The binder covers the edge of a β-sheet and the neighbouring sheet face on a bacterial DUF35 domain-containing protein, a surface that mixes aromatic, aliphatic and polar side chains. All structures and effects on binding described here are computed, and none has been measured.

Target: MPRTVDDSLFTETPDGTALLGSRCDDCGAHTFPRQGGCPRCTGTAMADVALAREGTLWSFTVQGFRPKTPYRGPEEFAPYGVGYVELPGQLIVEARLTEHDPDRLEIGMPVRLEMIPFRVDEAGEPVLTFAFAPAGRS

Starting design, a 77-residue minibinder: GERSLDEETLRAIWLYFYEYLNNNGGEVEVYISRSRLIRMYRVAGGLDDDDDIDDDEILRRIRRYFRGRVRFRFQDQ

Co-folded model of the target and the binder:
Amino acid sequence: MPRTVDDSLFTETPDGTALLGSRCDDCGAHTFPRQGGCPRCTGTAMADVALAREGTLWSFTVQGFRPKTPYRGPEEFAPYGVGYVELPGQLIVEARLTEHDPDRLEIGMPVRLEMIPFRVDEAGEPVLTFAFAPAGRS
Amino acid sequence: GERSLDEETLRAIWLYFYEYLNNNGGEVEVYISRSRLIRMYRVAGGLDDDDDIDDDEILRRIRRYFRGRVRFRFQDQ
């Protein structure tokens, strides 16, 4: 099994890898990543929850074509594909999108969680992170 | 009820748009519906409880906040 950038962000479900978040037992707020305190009600009754693997594109951003810093590192790898994905009944998550062309993205479109290569380690093995992909293509 | 979860999320997204996108280098295009942007402003952007402001005035205020670096591309559903 390939490593991830942070195994604590993920959990395995029968339907595949999911993001691992928290749900407040007191008020129902969801978080990602997991946390021990509720950002809405300040309670501490947080339970682990596997977040939905499918959602809808709520908003997205595209960088303009005026770069100011030519020395961006690898973690600045994809400035043109950040989206906000609404997971039904849970929360909106900021994530990379596998589609970067604004002509192929549409608010409201279905998207699905996908594990993608983030970098390659010294042994040549992929280190994975998450993104969301258009759901109608696979 | 269920609107309160949306309000915390909208506040976080507004802070991301205002603090990060508006103050970082480069120009950013934000694709969002008018209604979501307006709702986000009402929740997070500073309306008083007593303000009776129509949607066009809200959009004018939002454009003033983001005049420099952020351009909104509206996609209504």

The binder's first strand pairs with the target's stretch from S59 to G64, and its first helix lies over the target's W58, Y84 and I92. Each mutant is built on and compared with the reference, the best design so far, which at first is the starting design.

## Alanine at 36

R36, in the binder's second helix, rests against the target's W58 and hydrogen-bonds to its backbone. What does R36->A do?

The mutant scores below the reference. A36 still touches W58, but the hydrogen bond is gone, and a new contact between binder Q75 and target E106 does not compensate. Arginine's long reach and polar tip probably both help here.

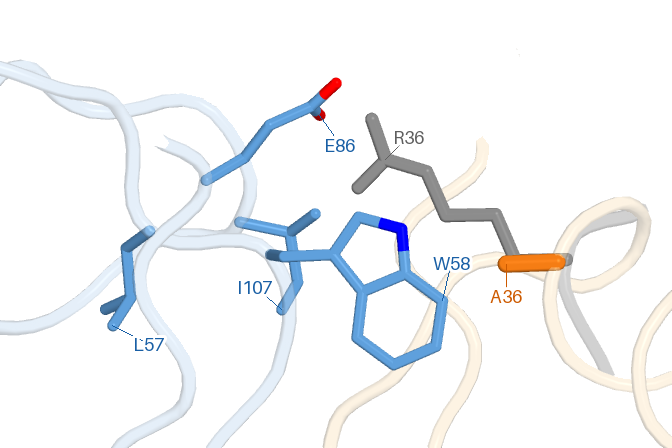
R36->A near target L57, W58, E86 and I107, with the old side chain gray, the new one orange and the target's residues blue. Each close-up shows one of several predicted models, with close polar atoms joined by dashes; only those that persist from model to model count as bonds in the text.

## Positions 2, 28 and 33

Binder E2 has no steady partner, V28 skims the target from T61 to G64, and S33 grazes target I107. How does E2->L/V28->I/S33->P fare?

It is predicted to diminish binding. I28 settles against T61 and Q63, P33 meets I107, and L2 stays free, so the contacts do not explain the loss. Proline might strain the loop after the strand, but its effect is not isolated.

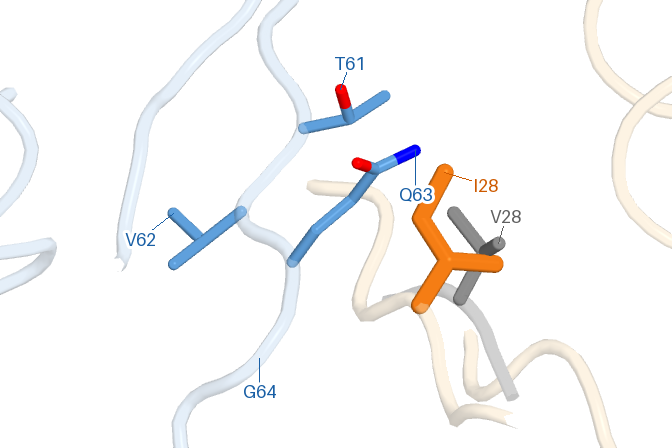
V28->I beside target T61, V62, Q63 and G64.

## Leucine at 28

Binder V28 only brushes the target's edge strand. Does V28->L change the picture?

The edit is predicted to be neutral. L28 rests on target T61, while the binder's first helix loses contacts from T9 to target I92 and from F17 to target Y84. The gain and the losses may cancel.

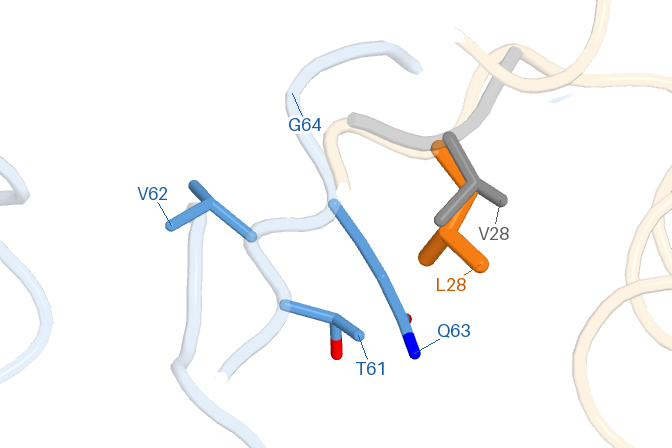
V28->L beside target T61, V62, Q63 and G64.

## Positions 25, 31 and 69

Binder G25 and R69 lack steady contacts. Y31 makes backbone hydrogen bonds with target S59 and F60 and lies against F60, V62 and P102. What follows from G25->Q/Y31->F/R69->E?

The mutant ranks level with the reference. Q25 hydrogen-bonds to target Q63, and E69 touches nothing steadily. F31 loses V62 but keeps the other contacts, which suggests that the tyrosine hydroxyl is dispensable, unless another edit masks its loss.

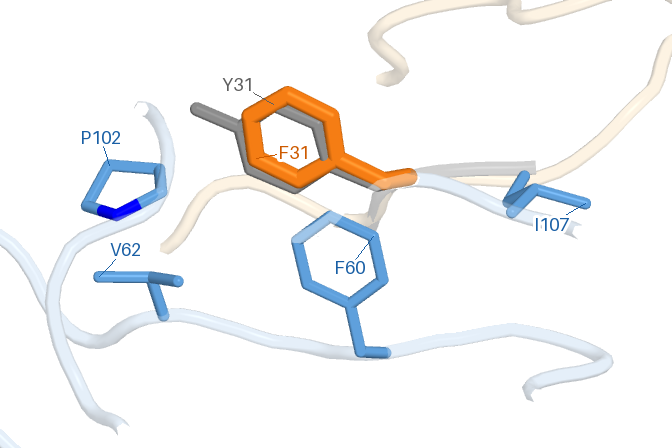
Y31->F among target F60, V62, P102 and I107.

## Positions 4, 16 and 25

Binder S4 grazes target R40, Y16 lightly touches V82, Y84 and E94, and G25 has no regular partner. Where does S4->T/Y16->Q/G25->P rank?

It ranks better, and all three edits pass into the new reference. Q16 lies against E94, T4 brushes E86, and P25 stays clear of the target. Elsewhere, binder D6 forms a salt bridge with R40 and binder Y20 settles onto T61 and V82, although T9 leaves I92. A slimmer residue at 16 may let the helix seat more closely, and proline may stiffen its loop, but the credit cannot be divided.

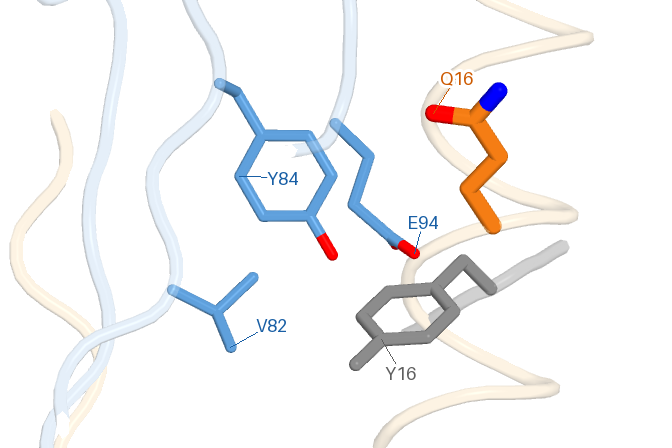
Y16->Q facing target V82, Y84 and E94.

## Positions 8, 13 and 27

Binder E8 skims target R40, I13 sits on W58 and I92, and E27 pairs through its backbone with G64. What is the effect of E8->N/I13->M/E27->D?

Predicted binding is weaker. N8 just reaches P39 and R40, D27 keeps the backbone bond, and M13 adds Y84 to its partners. Binder Q77 gains target I107, but L10 comes off W58. Perhaps a less compact residue at 13 disturbs the helix's fit around that ring.

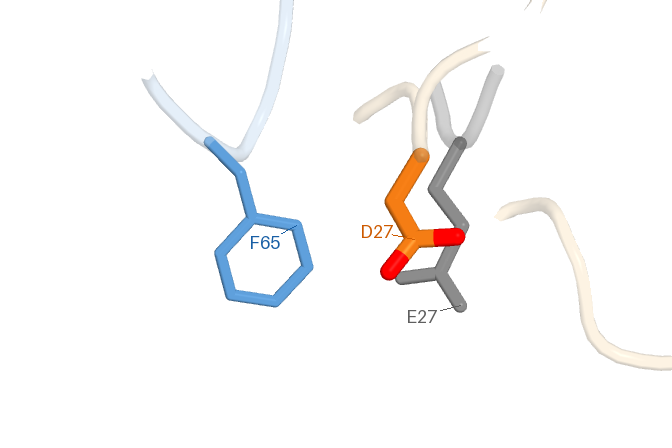
E27->D next to target F65.

## Positions 17, 27 and 28

In the reference, F17 rests on target Y84, E27 bonds to the backbone of G64, and V28 lies on T61. How does F17->Y/E27->Q/V28->T compare?

This combination is predicted to be deleterious. Y17 keeps Y84, adds T61 and hydrogen-bonds to S59, while Q27 keeps its bond and reaches P67. However, T28 only skims the target strand, and binder Q16 loses E94. Placing hydroxyls at two formerly nonpolar positions may cost more than the new hydrogen bond returns.

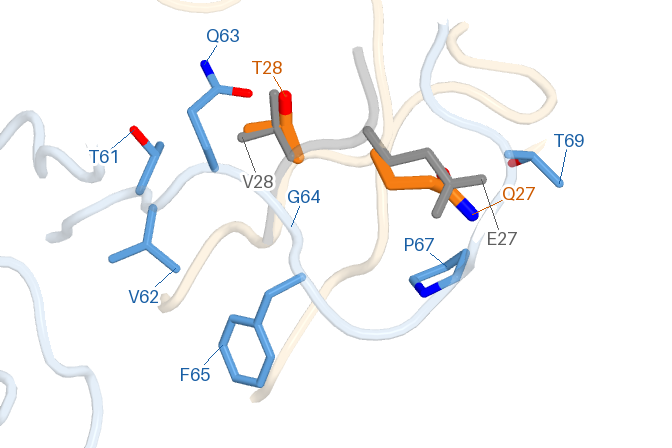
E27->Q/V28->T along target T61 to F65, with P67 and T69.

## Positions 8, 10 and 27

Binder E8 lies at the fringe of target R40, L10 leans on W58, and E27 pairs with G64. What comes of E8->K/L10->N/E27->K?

The mutant scores far below the reference. K8 meets P39, K27 keeps the backbone bond and touches F65, and binder Q77 picks up I107. N10, though, has no steady contact, and binder I13 also leaves W58. Uncovering the tryptophan is a likely cause, and a lysine near the positive R40 may add to the cost.

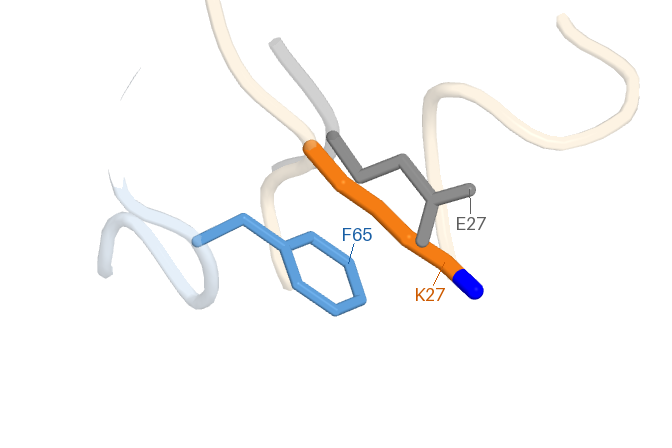
E27->K next to target F65.

## Positions 16, 31 and 71

Binder Q16 touches target E94, Y31 joins the strand pairing and covers F60 and P102, and R71 has no steady contact. What happens with Q16->K/Y31->M/R71->Y?

It ranks far worse. The complex cannot be modelled reliably, so there are no new contacts to interpret. Since phenylalanine was tolerated at 31, losing the aromatic ring is a reasonable suspect, though either other edit could be responsible.

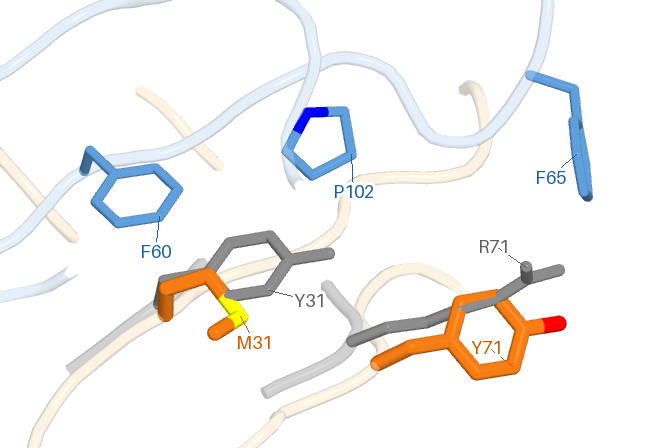
Y31->M/R71->Y, shown with target F60, F65 and P102.

## Positions 6, 13 and 75

Binder D6 forms a salt bridge with target R40, I13 rests on W58 and I92, and Q75 touches I107. How does D6->P/I13->F/Q75->Y perform?

It is predicted to diminish binding sharply. P6 loses the salt bridge, though binder E8 takes it over, and Y75 stays on I107. F13 keeps W58 and trades I92 for Y84, while binder T9 gains I92 and V30 loses target T61. As with methionine, a bulkier residue at 13 may shift the helix, and proline could also distort its start.

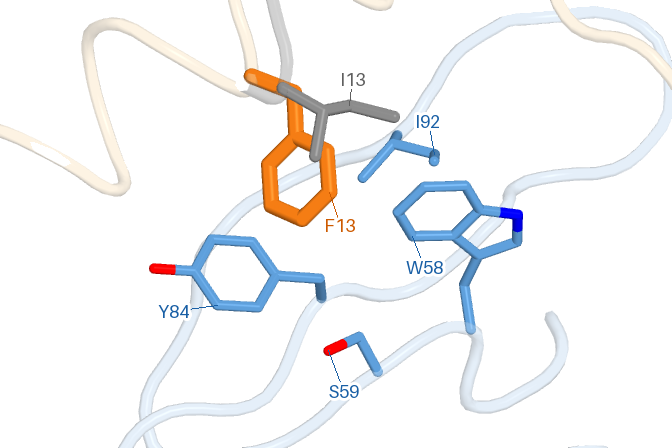
I13->F among target W58, S59, Y84 and I92.

## Methionine at 17

Binder F17 lies against the ring of target Y84. What does F17->M do?

It is predicted to boost binding, and the mutant becomes the reference. M17 has the same partner, so the contacts alone do not account for the gain. A flexible nonpolar chain may fit against Y84 more easily than a rigid ring, which would also agree with the poorer result of the mutant carrying Y17.

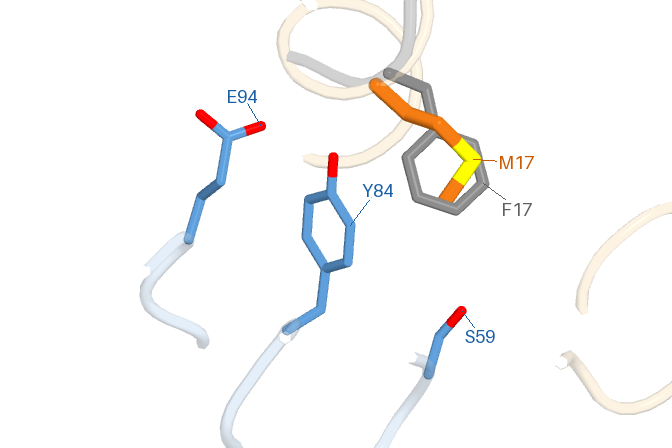
F17->M near target S59, Y84 and E94.

## Alanine at 40

In the reference, M40 reaches from the binder's second helix to target W58. What is the result of M40->A?

Predicted binding is much weaker. A40 no longer reaches the target, binder Y20 loses a hydrogen bond to T61, and binder E27 loses contact with F65. Such distant changes suggest that methionine both covers W58 and helps hold the binder in position.

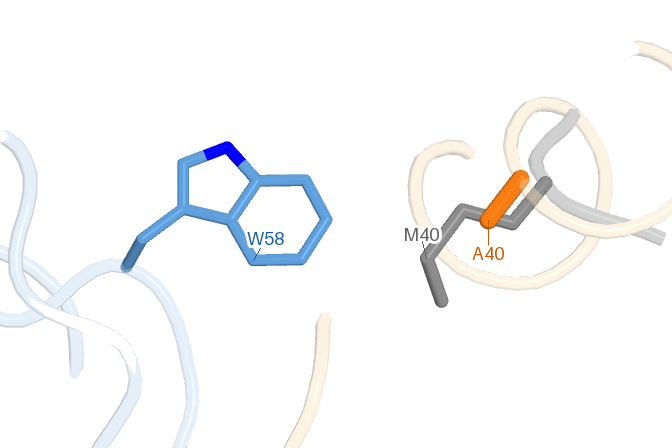
M40->A beside target W58.

## Positions 2, 3 and 28

Binder E2 and R3 have no lasting contacts, and V28 sits on target T61. Where does E2->L/R3->E/V28->I land?

It scores about the same as the reference. L2 grazes E86, E3 stays free, and I28 adds Q63 without evident benefit. Seeing L2 and I28 tolerated here casts suspicion on S33->P for the earlier loss, although the background differs.

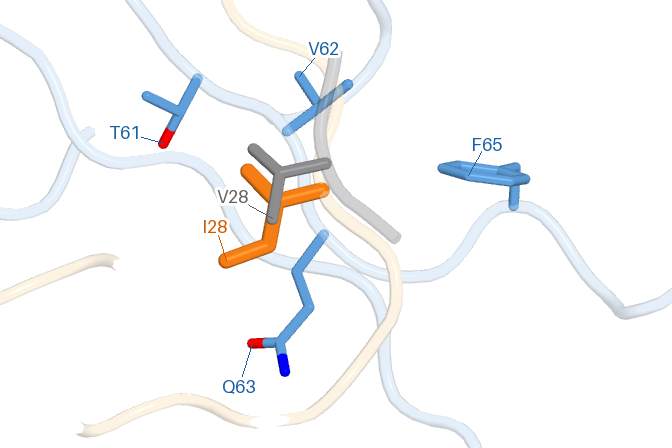
V28->I beside target T61, V62, Q63 and F65.

## Glutamate at 3

Binder R3 holds nothing steadily on the target. Does R3->E matter by itself?

The charge reversal is predicted to be neutral, and the reference stands. E3 finds no steady partner either, probably because this end of the chain is exposed to solvent.

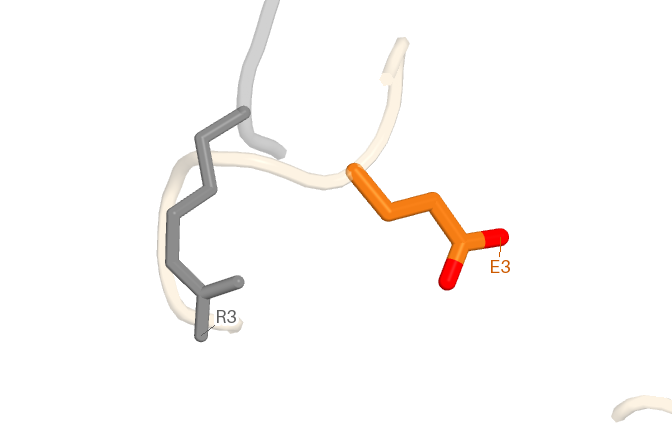
R3->E, with the old binder laid onto the new pose and no target residue near enough to draw.

## Positions 5, 10 and 36

Binder L5 touches target W58 and I92, L10 lies on W58, and R36 contacts the same residue and bonds to its backbone. What does L5->K/L10->E/R36->Y bring?

The mutant ranks far worse. K5 puts a positive charge beside target R40, and the salt bridge from binder D6 disappears. E10 loses contact, and Y36 touches W58 without the hydrogen bond. Charge repulsion and poorer cover of W58 probably combine, in keeping with the earlier results for N10 and A36.

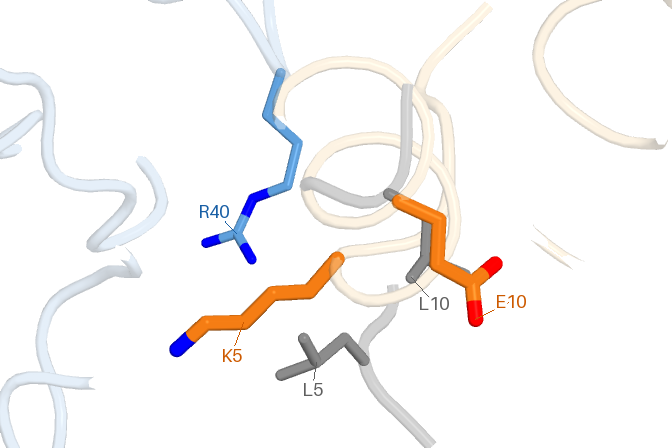
L5->K/L10->E near target R40, with the old binder laid onto the new pose.

## Positions 3, 8 and 12

Binder R3 and A12 have no steady partners, while E8 now lies against target R40. How does R3->E/E8->L/A12->Q fare?

It scores above the reference, and its edits are kept. L8 rests on P39 and R40, E3 makes a backbone hydrogen bond with R40, and Q12 brushes P39. Binder L5 moves from W58 and I92 to A29 and R40, T9 regains I92, and D6 gives up its salt bridge. Because R3->E alone was neutral, the gain probably needs L8, Q12 or both. Leucine plausibly suits the proline ring and the arginine's hydrocarbon stem better than the asparagine or lysine tried earlier.

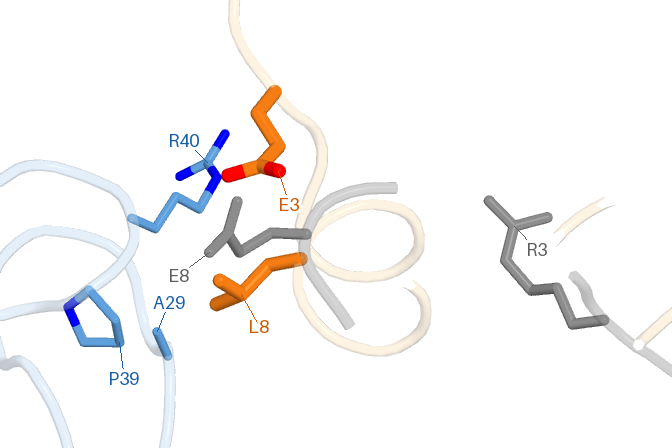
E8->L/R3->E near target A29, P39 and R40.

## What this target wants

That last mutant is the best overall and ranks far better than the start, with a confidently modelled interface. It carries R3->E/S4->T/E8->L/A12->Q/Y16->Q/F17->M/G25->P.

Final design: GEETLDELTLRQIWLQMYEYLNNNPGEVEVYISRSRLIRMYRVAGGLDDDDDIDDDEILRRIRRYFRGRVRFRFQDQ

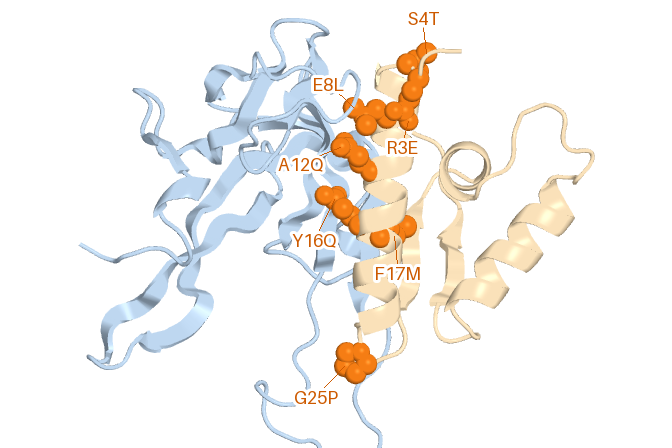
The whole final complex, with the target pale blue, the binder pale orange and the side chains that differ from the start as orange spheres.

The predictions favor nonpolar cover for the target's W58, Y84 and I92, with leucine at binder position 10, a compact isoleucine at 13 and methionine at 17. Single edits also support arginine at 36, which bonds to the W58 backbone, and methionine at 40, although M40 shows no steady target contact in the final model.

Along the target's edge strand, they favor backbone pairing through binder positions 27, 29 and 31, an aromatic ring at 31 over target F60 and P102, and an aliphatic residue at 28, where extra size brings no gain. Binder Q16 meets target E94, and Y20 lies on T61 and V82. Around the target's P39 and R40, the best model has leucines at 5 and 8 and a salt bridge from binder E2.

The predictions most clearly disfavor trimming binder positions 36 or 40 to alanine. With less certainty, since these edits came in groups, they argue against polar residues at 10, extra bulk at 13, loss of the ring at 31, and lysine near the target's R40.